The target is a DUF1150 family protein, and the sequence used here may be just one domain of it. Its binding site combines helices, strands and loops, with nonpolar side chains lying among polar ones.

Target sequence: MHTPFDFKDDGDRIVYVKTVDVADLPDEVRQQAGGRDHLYAVHNAAGEQLALVADRRMAFVLARQNDLSPVAVH

The binder is an antibody Fv, which starts as: VH: QVQLVQSGAEVKKPGASVKVSCKASGYNFLEHAIHWVRQAPGQGLEWMGYIYPGSGVTKYAQNFQDRVTMTRDTSISTAYMELSRLRSDDTAVYYCARDTGEVIGAYTLDYWGQGTTVTVSS VL: DIVMSQSPSSLSASVGDRVTITCKSSQSLKLPGDIGNYLAWYQQKPGKSPKLLIYWAKLLFSGVPDRFSGSGSGTDFTLTISSLQPEDFATYYCQQLLSPVTFGQGTKLEIK

Predicted starting complex, target first:
């Protein structure tokens, strides 16, 4: 049996999705951007970058697959 | 409608080179890396490397580093893999495959070409 | 390089069976912050190129029947076919998504 609506650790479950200018990235990363001007960085509340994605939708799908709560930020 | 169409089968002698083409259609060729993967008869899949068509940047698996060259022609949306100094154990089906490109530094191969059989015999 | 080990090497099963195939990696494939795992599964039928089934360990690729599912985390992963169909005769490969890319050695599934 599990409790419905278990929200403990909600703060640890939030990830932020922030737009990143490709021009600000290292050359090796820019070469993988496929001509895009922007990518999306996923990071935790402590500011650790967890992933860099080309599609904002994919960032949200990936986070929710793992019971994380993605929030778009600037 | 994403499609990767590869060049036809090749028969080569040891010491020769082979160049396999992979023509892409149905998507923006510049946005997705093209990987090359081979499969020897009765064996598993072996990754050879990739090319990013926009920049032309490549990465090769260590076992192929000194014999493989991956190139592309963006005007015809075509990638190429050339393997030199062929030996009998290079006999395999060579596949090109498209990277999803959804996560930087992660490689998932969503669409594959039909394969090109290369036979190296003396 | 990350070594991917599949088990079993081959199996036979009947239509309607629940089938599981396992894949182990020599090091953790977990992303920081538990946002996913660097793992995909492919199906390859005789004479055909591989087809993507599942990526990020659990996401079903477009057009793949929902009898296929992926589970696991870290170093241990499972592909499950909930009710085996005749068209599922194939060899299945896991792949870790990092560079250099590596595949498991394959699991051949034969239908009785």
């Amino acid at each position: 049996m599990h409790t419905p609506f278990d929200f403990k650790d909600d703060g640890d479950r939030i990830v932020y999705v922030k737009t990143v200018d490709v021009a600000d990235l290292p050359d090796e990363v820019r070469q993988q951007a496929g001509g895009r001007d922007h990518l999306y960085a996923v990071h935790n509340a402590a500011g650790e970058q967890l992933a860099l994605v080309a599609d904002r939708r994919m960032a949200f799908v990936l986070a929710r697959q793992n019971d994380l709560s993605p929030v778009a930020v600037h | 409608q994403v499609q990767l169409v590869q060049s036809g089968a090749e028969v080569k002698k040891p010491g020769a080179s082979v160049k396999v083409s992979c023509k892409a259609s149905g998507y923006n060729f510049l946005e997705h890396a093209i990987h090359w993967v081979r499969q020897a008869p009765g064996q598993g899949l072996e990754w050879m490397g990739y090319i990013y068509p926009g920049s032309g940047v490549t990465k090769y698996a260590q076992n192929f580093q000194d014999r493989v060259t991956m190139t592309r022609d963006t005007s015809i949306s075509t990638a190429y893999m050339e393997l030199s100094r062929l030996r009998s154990d290079d006999t395999a089906v060579y596949y090109c495959a498209r990277d999803t490109g959804e996560v930087i530094g992660a490689y998932t191969l969503d669409y594959w070409g039909q394969g090109t059989t290369v036979t190296v015999s003396s | 390089d990350i070594v991917m080990s599949q088990s079993p090497s081959s199996l036979s099963a009947s239509v309607g069976d629940r089938v599981t195939i396992t894949c182990k990696s020599s090091q953790s494939l977990k992303l920081p912050g538990d946002i996913g795992n660097y793992l995909a599964w492919y199906q390859q039928k005789p004479g055909k190129s591989p087809k993507l089934l599942i990526y990020w360990a659990k996401l079903l690729f477009s057009g793949v029947p929902d009898r296929f599912s992926g589970s696991g985390s870290g170093t241990d992963f499972t592909l499950t076919i909930s009710s085996l169909q005749p068209e599922d005769f194939a060899t299945y490969y896991c792949q870790q998504l990092l560079s250099p890319v590596t595949f498991g050695q394959g699991t051949k599934l034969e239908i009785k």

All structures and binding outcomes described here come from computation, not from experiment. Residues are numbered sequentially along each chain, not by an antibody convention.

In the starting model, VH Glu102 and Ile104 in CDR-H3 pair their backbones with target Ala54 and Leu52, while VH Tyr52 hydrogen-bonds to target Gln32. VL Pro32 and Ile35 rest against target Leu50, and CDR-L2 lies along the target helix carrying Met58, Val61, Leu62 and Gln65. Each round alters the best design so far, called the parent sequence.

What happens when CDR-L2 takes the substitution VL L59H? It scores below the parent sequence. The leucine lies against target Val61 and Gln65 and hydrogen-bonds to Gln65 through its backbone, whereas histidine contacts target Met58 instead. VL Pro32 also leaves target Leu50. Giving up all contact with Gln65 at this position is a plausible cause of the drop.

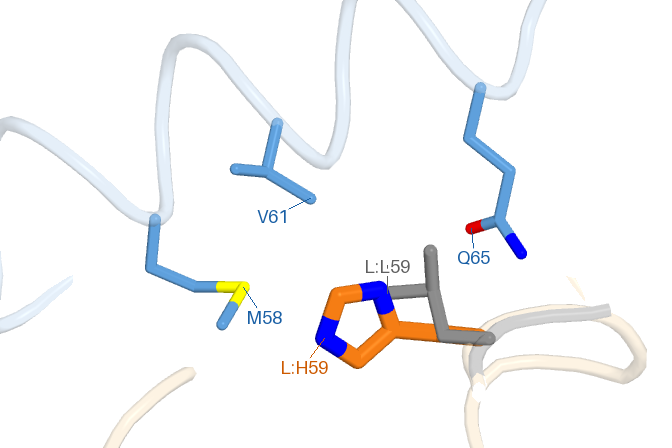
VL L59H is shown with the old side chain in gray, the new one in orange, and target Met58, Val61 and Gln65 in blue. In every panel, a dashed line is a polar contact in that particular model; the description keeps to bonds found in a majority of the models.

How does VL L31Y, in CDR-L1, fare? By the score it is inferior. Leucine only grazes target Leu50 and Leu62, and tyrosine makes fuller contact with Leu50. However, VL Pro32 loses Leu50, and VL Ile35 loses both Leu50 and target Leu68. The larger ring seems to win its place by displacing its neighbors.

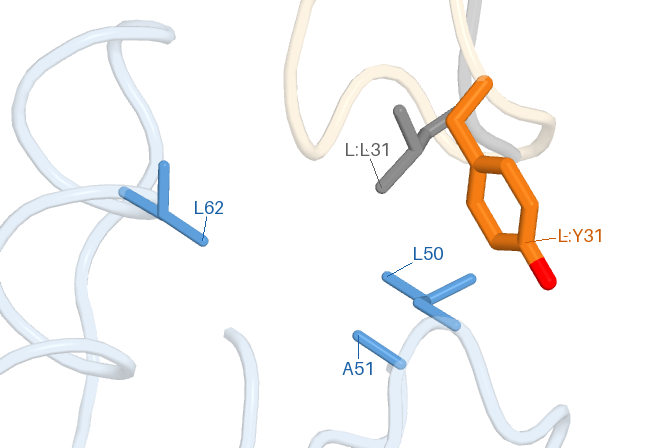
VL L31Y is shown with target Leu50, Ala51 and Leu62.

What does VL G36L do in the same loop? This variant scores below the parent sequence. Glycine sits at the fringe of target Leu62, Gln65 and Asn66. Leucine settles against Leu62, but VL Trp56 parts from target Met58 and VL Pro32 from target Leu50. There may be too little room for a bulky side chain without shifting the surrounding loops.

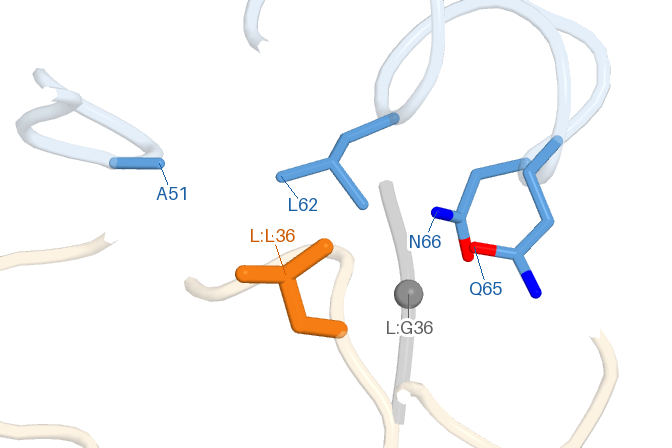
VL G36L appears beside target Ala51, Leu62, Gln65 and Asn66.

What comes of pairing VH E31N in CDR-H1 with VH S55H in CDR-H2? The pair scores about level with the parent sequence and is not kept. Both original residues make only glancing contacts. VH Asn31 hydrogen-bonds to the backbone of target Gly35 and leans on Arg36, while VH His55 meets target Gln31. VL Pro32 loses target Leu50. New contacts evidently need not add up to stronger predicted binding.

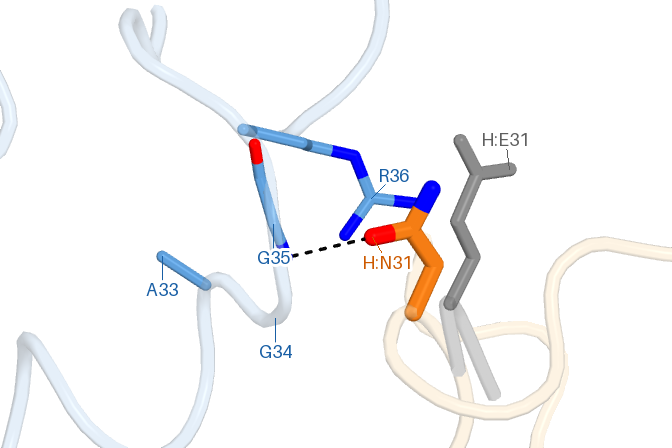
VH E31N is shown with target Ala33, Gly34, Gly35 and Arg36.

How does the design respond to VH L30Y in CDR-H1? The score is essentially unchanged, and leucine stays. Either side chain merely brushes target Gly34, so the ring appears to find nothing more to hold at this edge of the site.

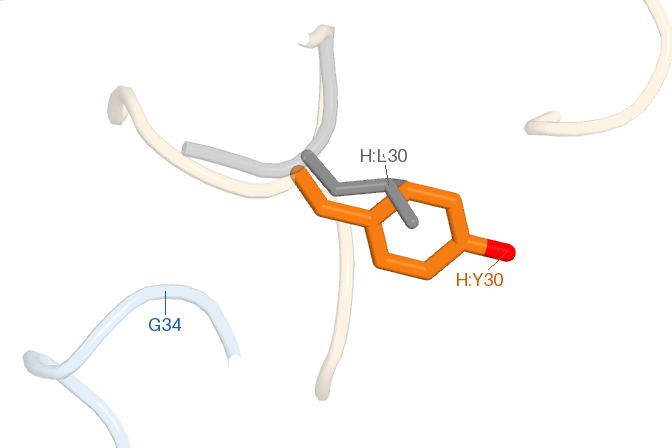
VH L30Y is shown near target Gly34.

What about VH E31D together with VL L59I? They score on a par with the parent sequence, which is retained. VH Asp31 replaces faint contacts with target Gly34 and Arg36 by a hydrogen bond to the Gly35 backbone. VL Ile59 still touches target Val61 and Gln65, but lacks the backbone hydrogen bond to Gln65. This round cannot tell whether both substitutions are neutral or whether they cancel.

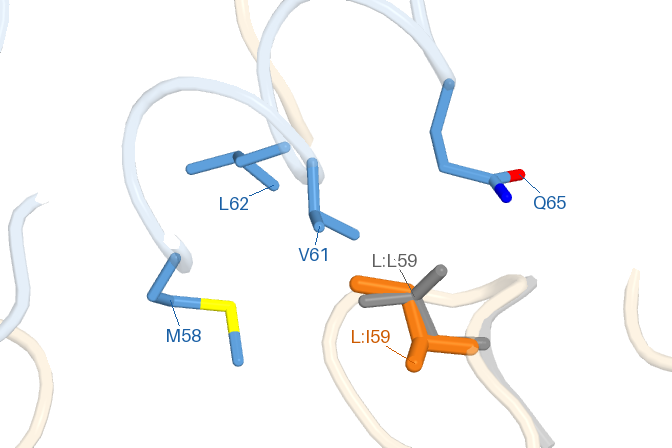
VL L59I appears with target Met58, Val61, Leu62 and Gln65.

What is the effect of VH E102I in CDR-H3? The result is inferior by the score. Like glutamate, isoleucine pairs its backbone with target Ala54 and contacts Met58, although VL Trp56 now loses Met58. The position's own contacts do not explain the decline. The lost negative charge or the disturbance to VL Trp56 may contribute.

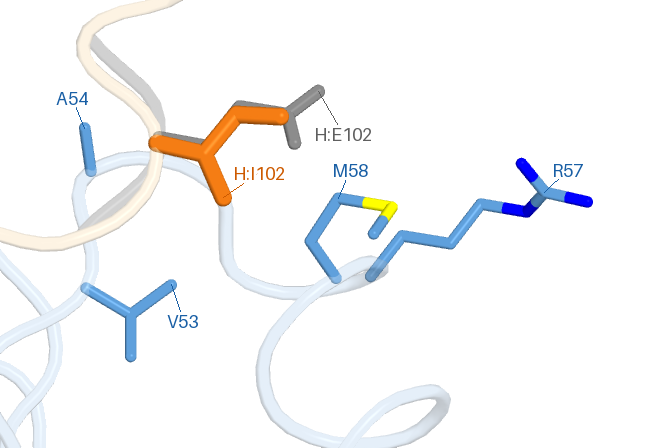
VH E102I is shown with target Val53, Ala54, Arg57 and Met58.

And VH E102R at the same position? It scores far below the parent sequence. The model cannot place this variant reliably, so there are no new contacts to compare with those glutamate makes to target Ala54 and Met58. A long, positive side chain might be unwelcome near target Arg36 and Arg57, but that is conjecture.

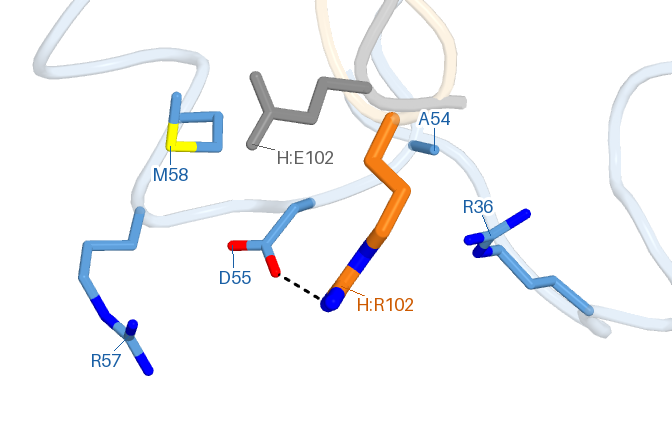
VH E102R is shown with target Arg36, Ala54, Asp55, Arg57 and Met58.

What follows from VL G33N in CDR-L1? It scores above the parent sequence and is carried forward. Glycine only skims target Leu50 and Leu68, whereas asparagine hydrogen-bonds to target Glu48. An amide is a natural donor to a carboxylate, which may account for the gain. VL Pro32 loses target Leu50 here too, so that contact appears dispensable.

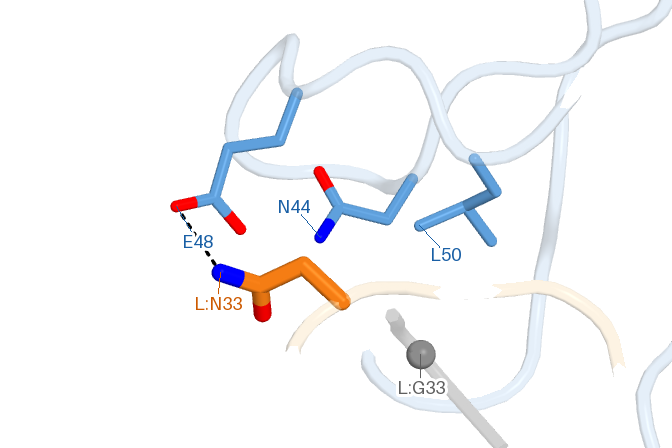
VL G33N appears beside target Asn44, Glu48 and Leu50.

How does the neighboring substitution VL D34Q compare? It is superior by the score and joins the parent sequence. Aspartate hardly reaches target Leu50, and glutamine is similarly loose against Gln49 and Leu50. The clearer changes lie elsewhere. VL Ile35 trades its backbone hydrogen bond to target Asn66 for one to the Leu50 backbone, while nestling against Asn66, and VH Glu31 meets target Arg36. Removing a charge beside a nonpolar patch may let the loop settle along the target strand.

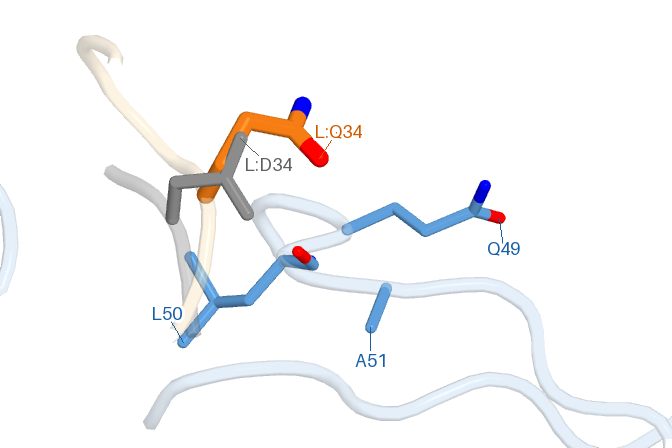
VL D34Q is shown with target Gln49, Leu50 and Ala51.

What happens with VL I35V, one position along? The variant scores below the parent sequence. Isoleucine fits among target Val42, Leu50, Leu62, Asn66 and Leu68. Valine keeps the backbone bond to Leu50, but its close packing is limited to Leu62 and Asn66. VH Gly105 also loses its backbone hydrogen bond to target Gln32. Being one carbon smaller, valine probably underfills this largely hydrophobic pocket.

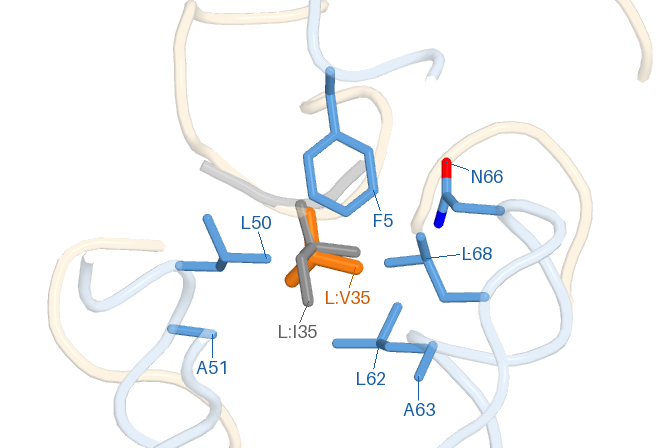
VL I35V is shown among target residues including Leu50, Leu62, Asn66 and Leu68.

Where does VH E102D land? It roughly ties with the parent sequence, so glutamate remains. Aspartate preserves both the backbone pairing with target Ala54 and the contact with Met58. Set beside the isoleucine and arginine results, this suggests that an acidic side chain matters more here than its exact length.

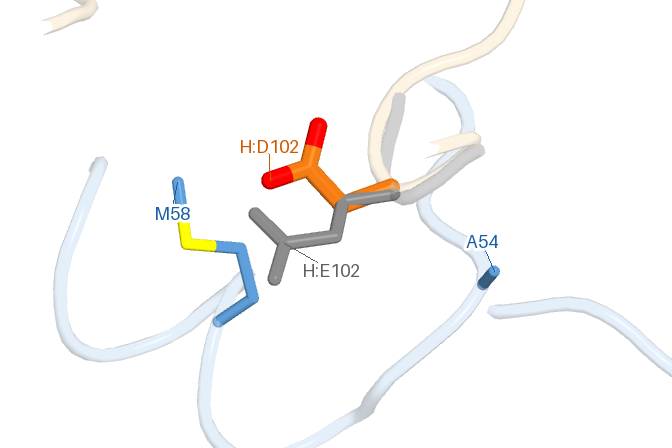
VH E102D appears with target Ala54 and Met58.

What does VL L59I do on its own? The score stays about the same, and the substitution is not adopted in this round. In the current parent sequence, leucine contacts target Met58, Val61 and Gln65. Isoleucine keeps only Gln65, while VL Lys58 gains a hydrogen bond to that residue's backbone. The losses and the gain may offset each other.

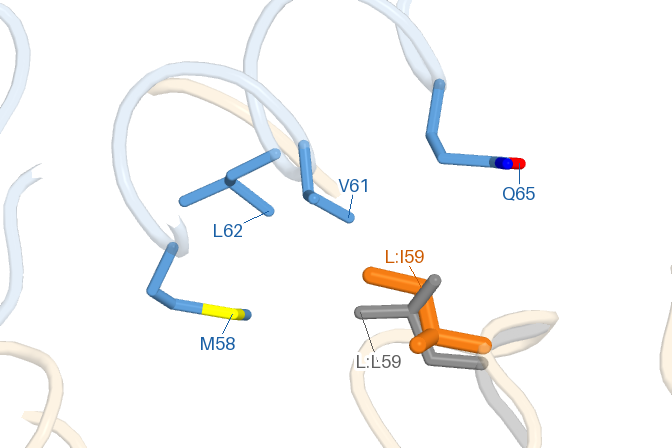
VL L59I is shown beside target Met58, Val61, Leu62 and Gln65.

What if VL L59I is combined with VH G54Y in CDR-H2? The combination scores above the parent sequence, and both substitutions are carried forward. VH Gly54 has no lasting contact, but tyrosine lies over target Gly34 and Gly35, whose lack of side chains leaves backbone open to a flat ring. VL Ile59 and Lys58 behave as in the previous round. Since L59I alone is neutral, the tyrosine is the likely source of the gain.

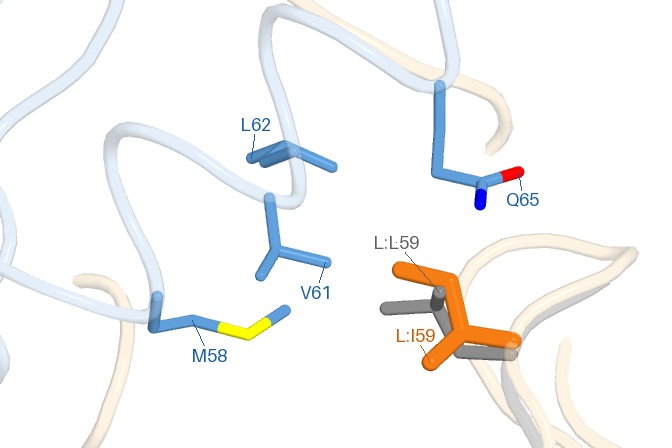
VL L59I, one of this round's two substitutions, is shown with target Met58, Val61, Leu62 and Gln65.

How does VL Q34F play out in CDR-L1? By the score it is inferior to the parent sequence. Glutamine scarcely meets target Leu50, whereas phenylalanine presses against Leu50, Ala51 and Leu62. Next door, VL Ile35 gains target Ala63 and a backbone hydrogen bond to Asn66, but loses its packing against Val42 and Asn66. As with VL L31Y, an added ring seems to unseat this isoleucine.

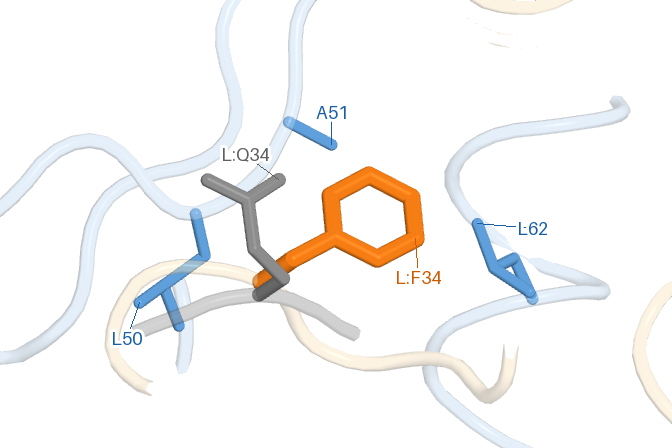
VL Q34F appears with target Leu50, Ala51 and Leu62.

What results from VL L60R in CDR-L2? It scores much like the parent sequence and is left out. Neither leucine nor arginine makes sustained contact with the target, which probably explains why such different chemistry matters so little.

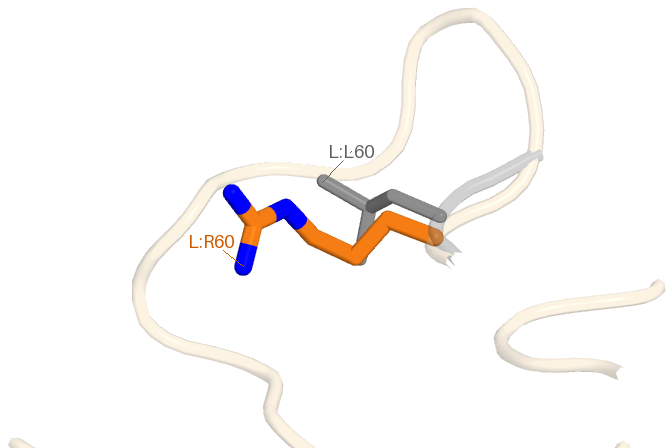
VL L60R is shown with no target residue close enough to be drawn.

How does the design take VL I35T? It scores far below the parent sequence. Of the pocket formed by target Val42, Leu50, Leu62, Asn66 and Leu68, threonine rests only against Leu50, and its backbone hydrogen bond moves from Leu50 to Asn66. VL Lys58 also loses its bond to the target Gln65 backbone. Threonine is about the size of valine but carries a hydroxyl, so the steeper fall suggests a cost for polarity on top of lost bulk.

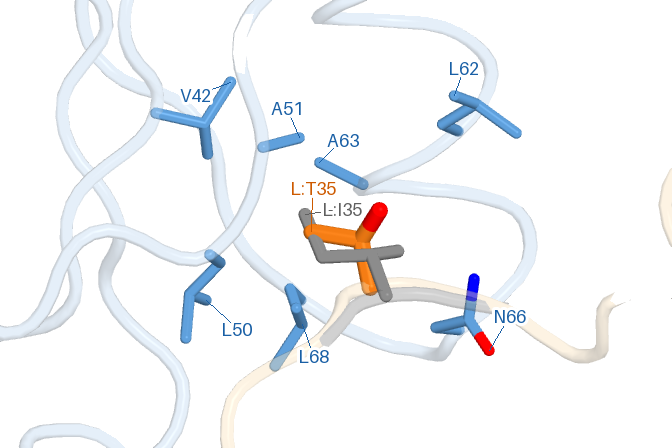
VL I35T is shown among target residues including Val42, Leu50, Leu62, Asn66 and Leu68.

The best design overall carries VH G54Y with VL G33N, D34Q and L59I. It scores far above the starting design, and its interface is predicted with confidence.

Final sequence: VH: QVQLVQSGAEVKKPGASVKVSCKASGYNFLEHAIHWVRQAPGQGLEWMGYIYPYSGVTKYAQNFQDRVTMTRDTSISTAYMELSRLRSDDTAVYYCARDTGEVIGAYTLDYWGQGTTVTVSS VL: DIVMSQSPSSLSASVGDRVTITCKSSQSLKLPNQIGNYLAWYQQKPGKSPKLLIYWAKILFSGVPDRFSGSGSGTDFTLTISSLQPEDFATYYCQQLLSPVTFGQGTKLEIK

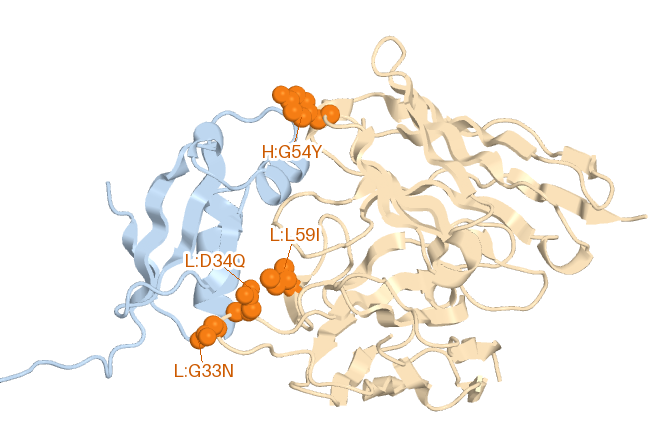
The whole final complex is shown with the target in pale blue, the binder in pale orange, and the side chains that differ from the start as orange spheres.

Against this target, the predictions favor backbone pairing on both chains, supported by nonpolar side chains. In CDR-H3, VH Glu102 and Ile104 pair with target Ala54 and Leu52, with VH Val103 against target Val53 and Ile104 reaching target Gln32 and Leu39. An acid is favored at VH 102, although the contacts leave the reason unclear and target Asp55 places a like charge nearby. In CDR-L1, isoleucine is the best residue tried at VL 35, where it pairs with target Leu50 and fills the adjoining pocket. Neutral amides suit VL 33 and 34, though the bond from VL Asn33 to target Glu48 is not among the final model's main contacts.

Around this core, the predictions favor tyrosine at VH 54 over the target's Gly34 and Gly35. The final model also has VH Tyr52 bonded to target Gln32, VH Ser55 and Val57 at target Gln31, and VH Glu31 in a salt bridge with target Arg36. VL Tyr55 and Trp56 cover target Met58, while VL Lys58 and a leucine or isoleucine at VL 59 hold target Gln65. The predictions disfavor smaller or polar residues at VL 35, added bulk around it at VL 31, 34 or 36, histidine at VL 59, and isoleucine or especially arginine at VH 102.